The starting design was an antibody Fv modelled against a histidine kinase/HSP90-like ATPase domain-containing protein from Bifidobacterium bifidum. Every structure, and every gain, loss or tie in binding, was a computational estimate and not a measurement.

Target sequence: MEDIDPDHMTLLGELLNEIAHNIIRHCPAGCEFDCSVMLHDDVAEVTQYNSVTHPADKSETAVSTHMGLGLCRDRLLHIGGMLRTEVEDGTWMLYARVPLSHQT

Starting design: VH: QITLKESGPTLVKPTQTLTLTCTVSGFSLHLRGVHWIRQPPGKALEWLGVIKHNGNKHYNAAFMSRLTITKDNSKNQVVLTMNNMDPVDTATYYCARGLARKPLTAYWGQGTLVTVSS VL: DIQMTQSPSSLSASVGDRVTITCKASQDISNYLAWYQQKPGKAPKLLIYDASRRFTGVPDRFSGSGYGTDFTFTISSLQPEDIATYFCQQYYSYPLTFGQGTKLEIK

A model of the two together, with the target as the first chain:
């Protein structure tokens, strides 16, 4: 059994919760999205996509969501993880890598 | 700024293996696929294959027996390997990125000349 | 494989002319069609995608239309810098395939 760091698991949970809220706010019924979580080598990799329905709504809400995701990004970087977000051609994309073990 | 750059130019002898490295910046290989395309002198573009964000690959059947595409997301590198090169494989080789989740080739490297001769 | 047939293979026009290039797909590709410009010694540049959408930074004189199998690319008022070869590409299914190109020259 690998030694799972509870603080890293808490961060993963907070990240997934922020992603879920972001989808609910920006991807109403009929909007296309997907989210996947892959676990391997003591790492969780999260990939998430959704359509952006309105540039202005996306921009204002993206700022609010970015501030929450910005805090997640900083915490992920501190533990050796990664958070990347991109918007292109009406599509929001997110990748996160969350180390799960308490190694350095 | 989105960039892609192919290694080379390369001179290869017949039967040898070609290895090209595409180095990317301004986007994440965790989120984008990269295509390889070539253009023989004075001829049309030929799509070789793609490695997608999740590592899944599609190859053009005409090249599939001797073509391998791999990547290292952390190094921002995509590698083309093509075995058993022949003079007809002489071309400019490009790597290119799609647009969001669309497989069209929106951003292109400058291209690299691969010459196959004795 | 989906074949893409362009016409004409070459054409010569004057500055200010309206230029039209067509592309036919061997099967229905919906609107999954892009147009590229390639200048000598350079990589292709995306101009139009989804048959009719201009890519970022592409001048308004470039436009596209079509659906299914028949597609049209238009330059409304030809400029000297538009000397190039123009290609269509389908991205409906793998393998991705390109038209043979149309070489455009200024008289």
């Amino acid at each position: 059994m690998e030694d799972i760091d509870p603080d890293h698991m808490t961060l993963l949970g907070e990240l997934l919760n922020e992603i879920a809220h972001n989808i609910i706010r920006h991807c109403p019924a009929g909007c296309e999205f997907d989210c996947s979580v892959m676990l391997h080598d003591d790492v969780a990799e999260v990939t998430q996509y959704n359509s952006v329905t309105h540039p202005a709504d996306k921009s204002e809400t993206a700022v609010s969501t970015h501030m929450g995701l910005g805090l997640c990004r900083d915490r992920l970087l501190h533990i050796g993880g990664m958070l990347r977000t991109e918007v292109e051609d009406g599509t929001w994309m997110l990748y996160a890598r969350v180390p799960l073990s308490h190694q350095t | 700024q989105i960039t892609l750059k192919e290694s080379g130019p390369t001179l290869v002898k017949p039967t040898q293996t070609l290895t090209l490295t595409c180095t990317v910046s301004g986007f994440s290989l965790h989120l984008r696929g990269v295509h390889w395309i070539r253009q023989p002198p004075g001829k049309a573009l030929e799509w070789l294959g793609v490695i997608k964000h999740n590592g899944n690959k599609h190859y053009n059947a005409a090249f599939m027996s001797r073509l391998t595409i791999t990547k290292d997301n952390s190094k921002n590198q995509v590698v083309l390997t093509m075995n058993n090169m022949d003079p007809v494989d002489t071309a400019t080789y490009y790597c290119a990125r799609g647009l969001a989740r669309k497989p069209l080739t929106a951003y292109w490297g400058q291209g690299t000349l691969v010459t196959v001769s004795s | 494989d989906i074949q893409m047939t362009q016409s004409p293979s070459s054409l010569s026009a004057s500055v200010g002319d309206r230029v039209t290039i067509t592309c036919k797909a061997s099967q229905d590709i919906s609107n999954y069609l892009a147009w590229y410009q390639q200048k000598p010694g350079k990589a292709p540049k995306l101009l139009i995608y989804d048959a009719s959408r201009r890519f970022t930074g592409v001048p308004d004189r470039f436009s596209g239309s079509g659906y299914g199998t028949d597609f049209t690319f238009t330059i409304s008022s030809l400029q000297p810098e538009d000397i190039a070869t123009y290609f269509c590409q389908q991205y409906y299914s793998y393998p991705l395939t390109f038209g043979q190109g149309t070489k455009l020259e200024i008289k």

Numbering ran sequentially along each chain, without an antibody scheme. The Fv sat across several target strands and an adjoining loop. Heavy-chain Leu31 lay against target Glu86, Met93, Leu94 and Tyr95. Heavy-chain Arg32, Arg97 and Lys102, with light-chain Arg53, formed salt bridges along an acidic stretch made of target Glu86, Glu88 and Asp89, while heavy-chain Arg101 reached target Asp34.

Variant 1 swapped heavy-chain Arg32 to Tyr and Pro103 to Leu. What this produced was essentially unaltered predicted binding, so the starting design stayed. Tyr32 replaced the arginine's salt bridges to target Glu86 and Glu88 with hydrogen bonds and rested against Glu88 and Met93, suggesting that a charge was dispensable here. Neither residue at heavy-chain 103 held a steady target contact. Elsewhere, heavy-chain Ser28 lost its backbone hydrogen bond to target Glu86, and heavy-chain Lys102 its salt bridge to target Asp89.

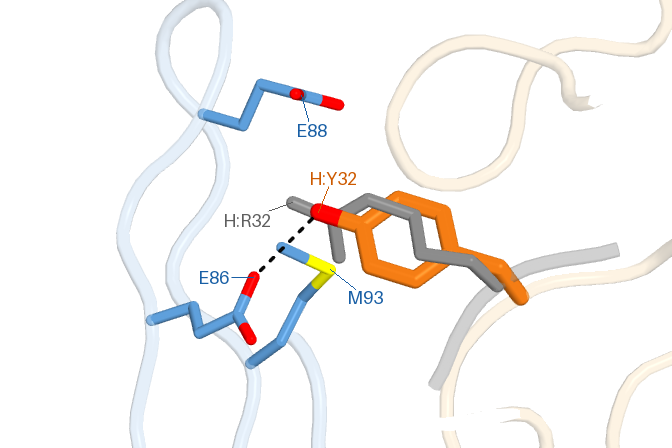
Heavy-chain Arg32 to Tyr, with the old side chain in gray, the new one in orange, and target Glu86, Glu88 and Met93 in blue. These views use one predicted model apiece and draw its polar contacts as dashes; a bond that most other predictions lack is treated as absent in the text.

Variant 2, containing heavy-chain Leu99 to His and Arg101 to Val, was predicted to bind far more loosely than the starting design. Leu99 had lain against target Glu88 and Asp89, and Arg101 had paired with target Asp34 while leaning on target Tyr49. Valine has neither arginine's reach nor its charge, which may have mattered, but the variant could not be placed reliably, so its new contacts were unknown.

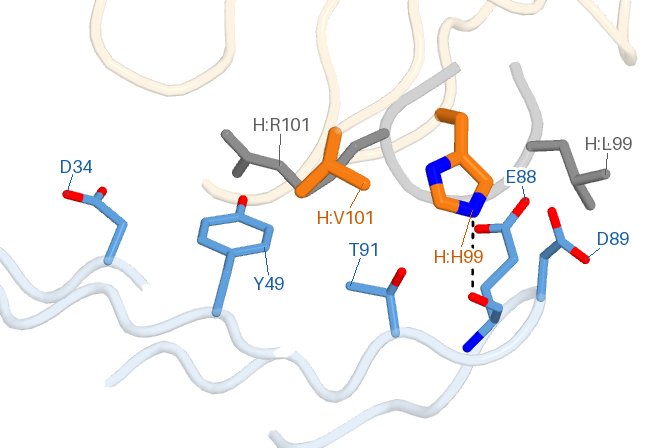
Heavy-chain Leu99 to His and Arg101 to Val, with target Asp34, Tyr49, Glu88 and Asp89.

Variant 3 carried heavy-chain Arg101 to Phe and Lys102 to Tyr, and its computed binding was far weaker than that of the starting design. No dependable pose emerged. The original residues had formed salt bridges with target Asp34 and Asp89, respectively, and neutral rings were plausibly poor substitutes for flexible, positive side chains on this acidic surface.

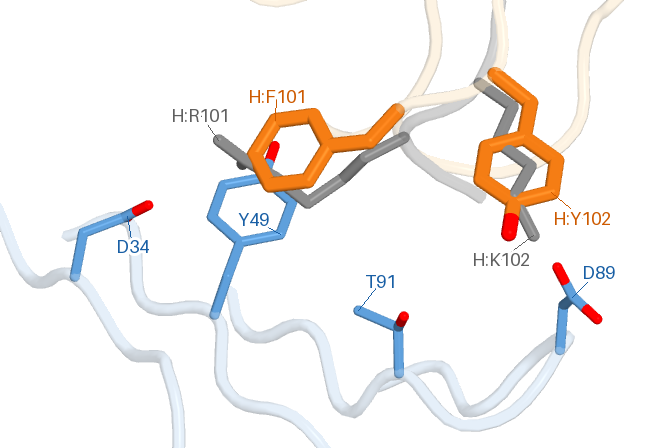
Heavy-chain Arg101 to Phe and Lys102 to Tyr, laid onto the earlier design's pose, with target Asp34, Tyr49 and Asp89.

Variant 4 swapped heavy-chain Arg32 to Leu and His53 to Trp, which produced weaker predicted binding than the starting design's. Unlike arginine or tyrosine, leucine could offer no polar group to target Glu86 and Glu88. His53 had only grazed target Tyr49, and tryptophan would need more room. Either swap could have been responsible, as the new pose was uncertain.

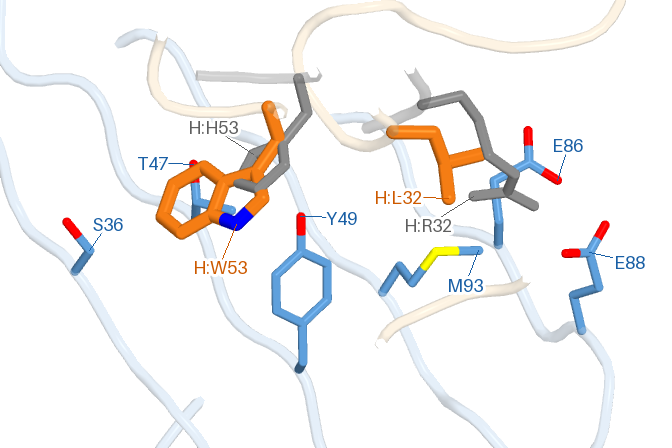
Heavy-chain Arg32 to Leu and His53 to Trp, with target Tyr49, Glu86, Glu88 and Met93.

Variant 5, with heavy-chain His53 to Met and Ala100 to Tyr, was expected to bind much more loosely than the starting design. Ala100 had sat against target Glu88, close enough for a backbone hydrogen bond, whereas His53 had been marginal. A large ring might have obstructed that close approach, although there was no trustworthy pose to confirm it.

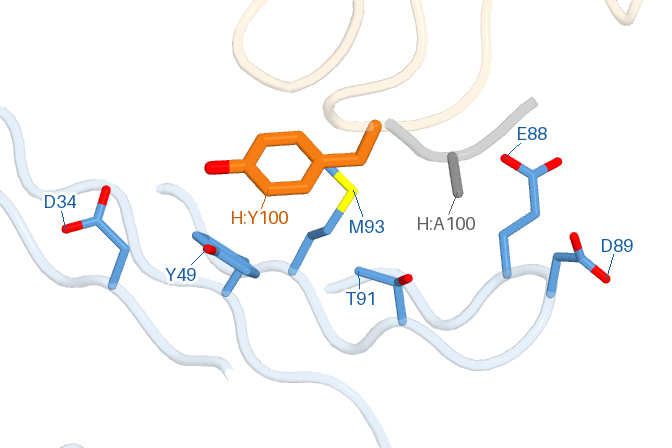
Heavy-chain Ala100 to Tyr, with target Glu88, Asp89, Thr91 and Met93.

Variant 6 combined heavy-chain Ala100 to Gly with light-chain Tyr49 to Arg, and its predicted binding was stronger than that of the starting design. Gly100 gave up alanine's packing against target Glu88 but kept the backbone hydrogen bond, and heavy-chain Arg32 now lay against that glutamate. In the light-chain framework, Arg49 made a salt bridge to target Asp89 in place of tyrosine's hydrogen bond and packing. The added charge may also have offset light-chain Asp50, which had sat near that same acid. Neither swap was tested alone, and both were carried forward in the best design so far.

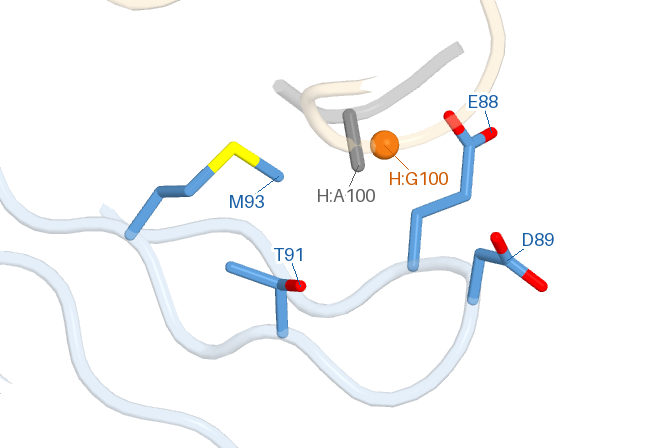
Heavy-chain Ala100 to Gly, with target Glu88, Asp89, Thr91 and Met93.

Variant 7 swapped heavy-chain Arg97 to Tyr and Gly98 to Tyr. What the pair produced was far weaker computed binding than that of the best design so far. Tyr97 touched and hydrogen-bonded to target Glu88 but could not keep the salt bridge. Tyr98 found no steady partner where glycine had brushed the same glutamate. Heavy-chain Gly100 lost its hydrogen bond to target Glu88, and heavy-chain Lys102 its bridge to target Asp89. New links, from heavy-chain Leu31 to target Tyr49 and heavy-chain Arg101 to target Glu32, apparently did not compensate.

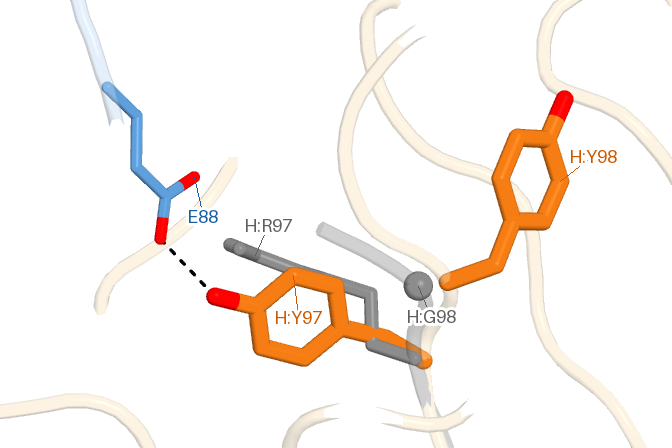
Heavy-chain Arg97 to Tyr and Gly98 to Tyr beside target Glu88, with the old binder laid onto the new pose.

Variant 8, containing heavy-chain Leu31 to Lys and Gly100 to Tyr, was predicted to bind far more loosely than the best design so far. Leu31 had nestled across target Arg84 to Glu86 and Met93 to Tyr95. With no reliable pose, the explanation remained an inference: lysine brought a charge to a partly nonpolar patch, and tyrosine again added bulk where the backbone had approached target Glu88.

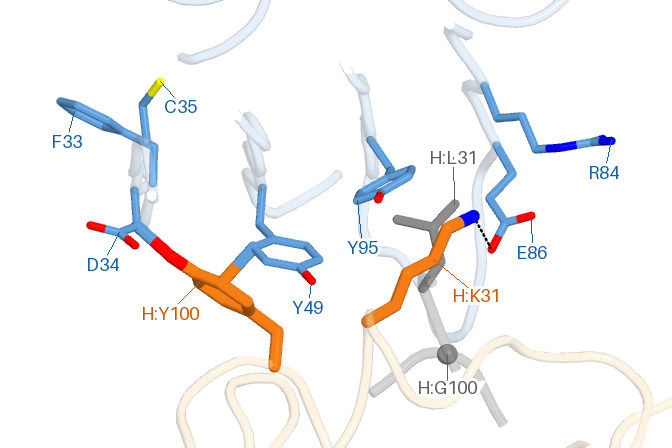
Heavy-chain Leu31 to Lys and Gly100 to Tyr, with target Asp34, Tyr49, Arg84, Glu86 and Tyr95.

Variant 9 carried heavy-chain His53 to Val and Gly100 to Val, and its modelled binding was far weaker than that of the best design so far. In that design His53 hydrogen-bonded to target Tyr49, whereas Val53 made no lasting contact. Val100 reached target Thr91 and Met93 but lost the backbone hydrogen bond to Glu88, and heavy-chain Leu99 came away from target Glu88 and Asp89. The new nonpolar contacts seemed a poor trade for the hold on the acidic stretch.

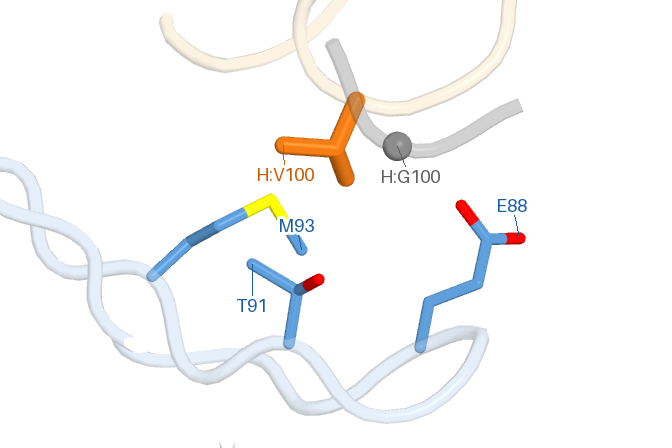
Heavy-chain Gly100 to Val beside target Glu88, Thr91 and Met93, with the old binder laid onto the new pose.

Variant 10 swapped heavy-chain Ser28 to Gly and Leu99 to Lys, producing weaker predicted binding than that of the best design so far. Ser28 had touched target Arg84 and made a backbone hydrogen bond to Glu86, and the more flexible glycine kept neither contact. Lys99 lay against target Glu88 and Asp89 as leucine had, without forming a salt bridge. Simply placing a positive charge near these acids did not appear to be enough.

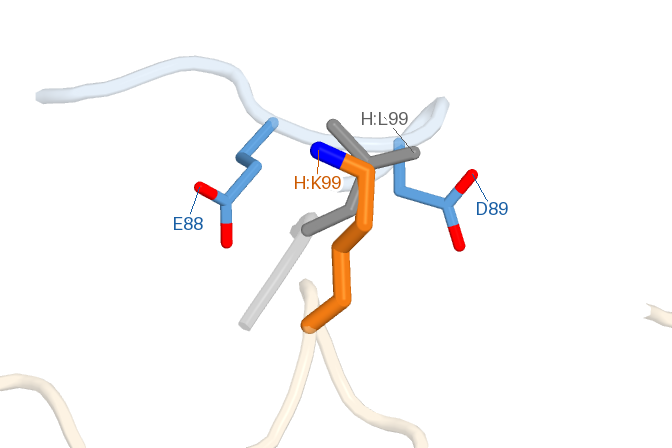
Heavy-chain Leu99 to Lys, with target Glu88 and Asp89.

Variant 11, with heavy-chain Gly100 to His and light-chain Arg53 to His, was computed to bind much more loosely than the best design so far. Its placement was unresolved. A ring at heavy-chain 100 might have hindered the backbone hydrogen bond to target Glu88, and a mostly neutral histidine was unlikely to preserve the salt bridge from light-chain Arg53 to target Asp89.

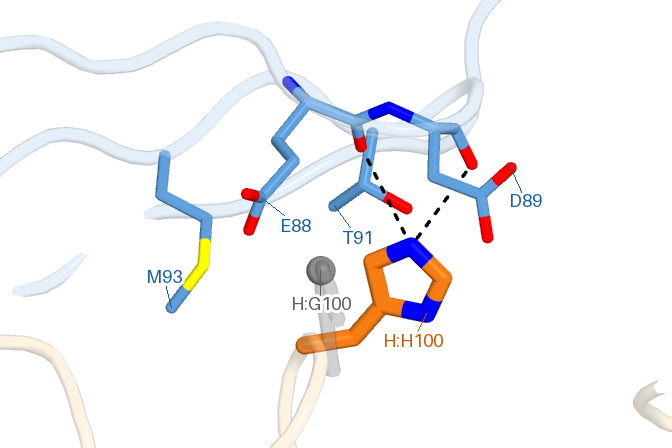
Heavy-chain Gly100 to His, with target Glu88, Asp89, Thr91 and Met93.

Variant 12 combined heavy-chain Gly100 to Met and Arg101 to Val, and its predicted binding was far weaker than that of the best design so far. Arg101 had bridged to target Asp34 and rested on target Tyr49 and Thr91. The swaps shortened that long side chain while enlarging the residue bonded to target Glu88. Both were plausible costs, but no convincing pose was available to show either.

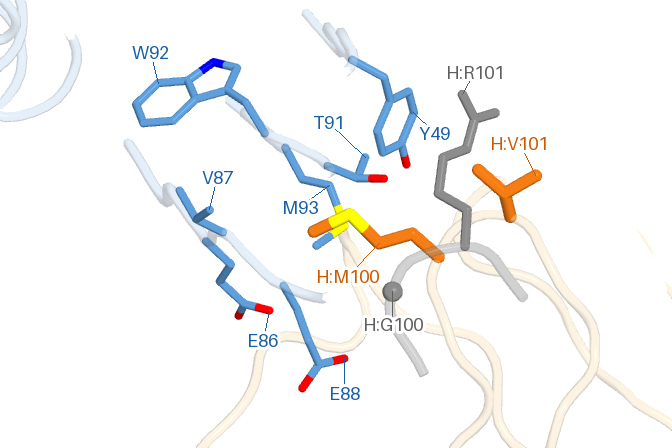
Heavy-chain Gly100 to Met and Arg101 to Val, laid onto the earlier design's pose, with target Tyr49, Glu88, Thr91 and Met93.

Variant 13 swapped heavy-chain Ser28 to Asp and Arg32 to Tyr. What this produced was tighter predicted binding than that of the best design so far. Asp28 lost serine's backbone hydrogen bond to target Glu86 but stayed against target Arg84 and formed a salt bridge with it, matching a basic spot on a largely acidic site. Tyr32 gave up arginine's salt bridges, hydrogen-bonded to target Glu86 and lay across Glu86, Glu88 and Met93. The tyrosine had also appeared in the neutral variant 1, but with a different partner swap and background, so the credit could not be divided. Both swaps were carried forward.

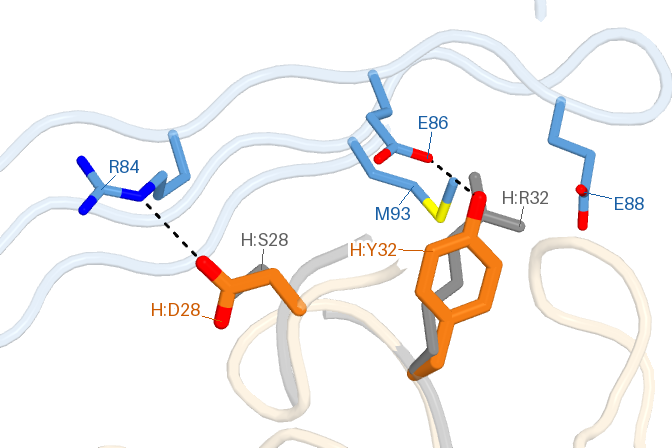
Heavy-chain Arg32 to Tyr and Ser28 to Asp, with target Arg84, Glu86, Glu88 and Met93.

Variant 14, containing heavy-chain Leu99 to Phe and Gly100 to Ile, was predicted to bind far more loosely than the best design so far. Phe99 still touched target Glu88 and Asp89. Ile100 kept the backbone hydrogen bond and added packing against target Glu86, Glu88, Thr91 and Met93. However, heavy-chain Tyr32 lost its hydrogen bond to target Glu86 and its contact with Met93, and heavy-chain His53 shifted from target Thr47 to Met93. Isoleucine may have competed with the tyrosine for the same surface, though a cost from phenylalanine could not be excluded.

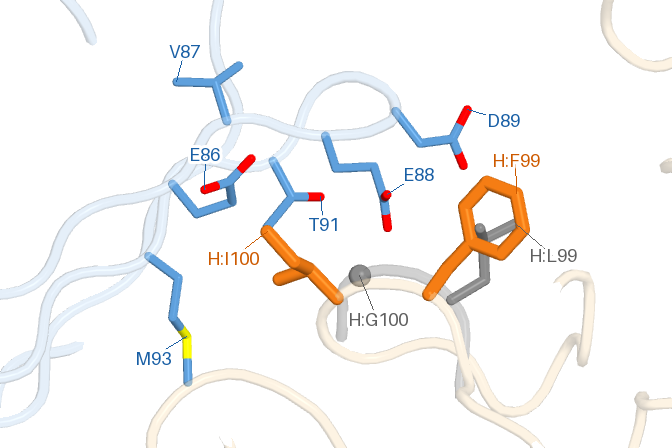
Heavy-chain Gly100 to Ile and Leu99 to Phe, with target Glu86, Glu88, Asp89, Thr91 and Met93.

Variant 15 carried heavy-chain Gly33 to Met and light-chain Tyr32 to Lys, and its computed binding was stronger than that of the best design so far, so both swaps were kept. Neither position touched the target consistently, before or after. Heavy-chain Lys102 gained a hydrogen bond to the backbone of target Asp89. An indirect effect on loop shape or overall charge was possible, but the swapped residues' own contacts did not explain the gain.

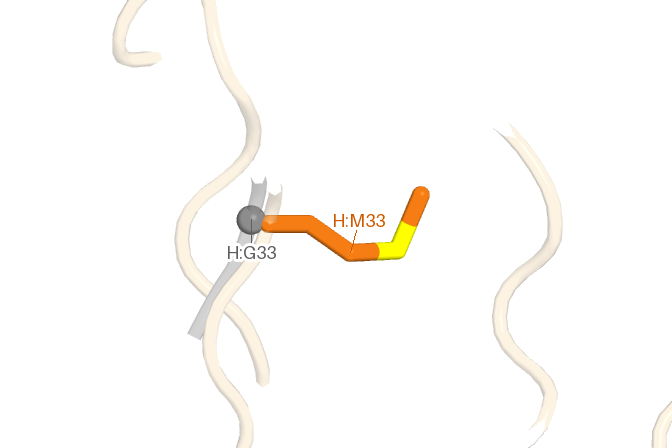
Heavy-chain Gly33 to Met, with no target residue near enough to be drawn.

Variant 15 was the best design overall, with a confidently modelled interface and far stronger predicted binding than the start. It carried heavy-chain Ser28 to Asp, Arg32 to Tyr, Gly33 to Met and Ala100 to Gly, together with light-chain Tyr32 to Lys and Tyr49 to Arg.

Final design: VH: QITLKESGPTLVKPTQTLTLTCTVSGFDLHLYMVHWIRQPPGKALEWLGVIKHNGNKHYNAAFMSRLTITKDNSKNQVVLTMNNMDPVDTATYYCARGLGRKPLTAYWGQGTLVTVSS VL: DIQMTQSPSSLSASVGDRVTITCKASQDISNKLAWYQQKPGKAPKLLIRDASRRFTGVPDRFSGSGYGTDFTFTISSLQPEDIATYFCQQYYSYPLTFGQGTKLEIK

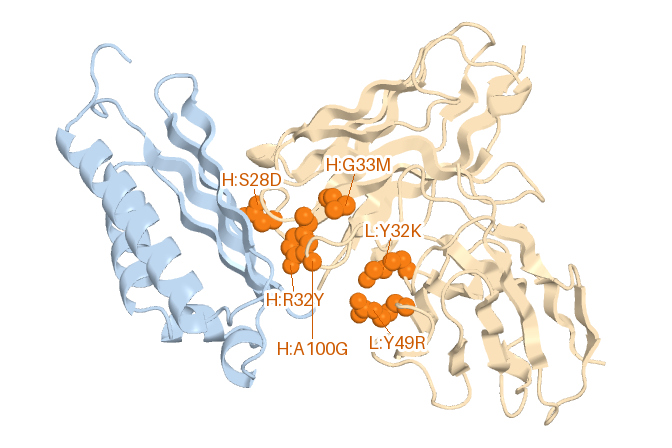
The whole final complex, with the target in pale blue, the binder in pale orange and the side chains that differ from the start as orange spheres.

The predictions favored charges positioned to form salt bridges: heavy-chain Arg97 with target Glu88, heavy-chain Lys102 and light-chain Arg49 and Arg53 around target Asp89, and heavy-chain Asp28 with target Arg84. On the strands, they favored nonpolar heavy-chain Leu31 over target Met93 to Tyr95, with heavy-chain His30 alongside. At heavy-chain 32 they favored a side chain able both to pack and to donate a hydrogen bond to target Glu86, as tyrosine did. Heavy-chain 100 fared best when tiny, with its backbone bonded to target Glu88. It was flanked by heavy-chain Leu99, against the target's acids, and heavy-chain Arg101, which ended up resting on target Tyr49 and Met93 without its earlier salt bridge.

The predictions disfavored every variant that put something larger than alanine at heavy-chain 100, removed a positive charge from heavy-chain 97, 101 or 102 or light-chain 53, or replaced heavy-chain Leu31, His53 or Leu99. Because the swaps always came in pairs, these were patterns and not isolated effects, and the best supported was to avoid bulk where the heavy-chain backbone met target Glu88.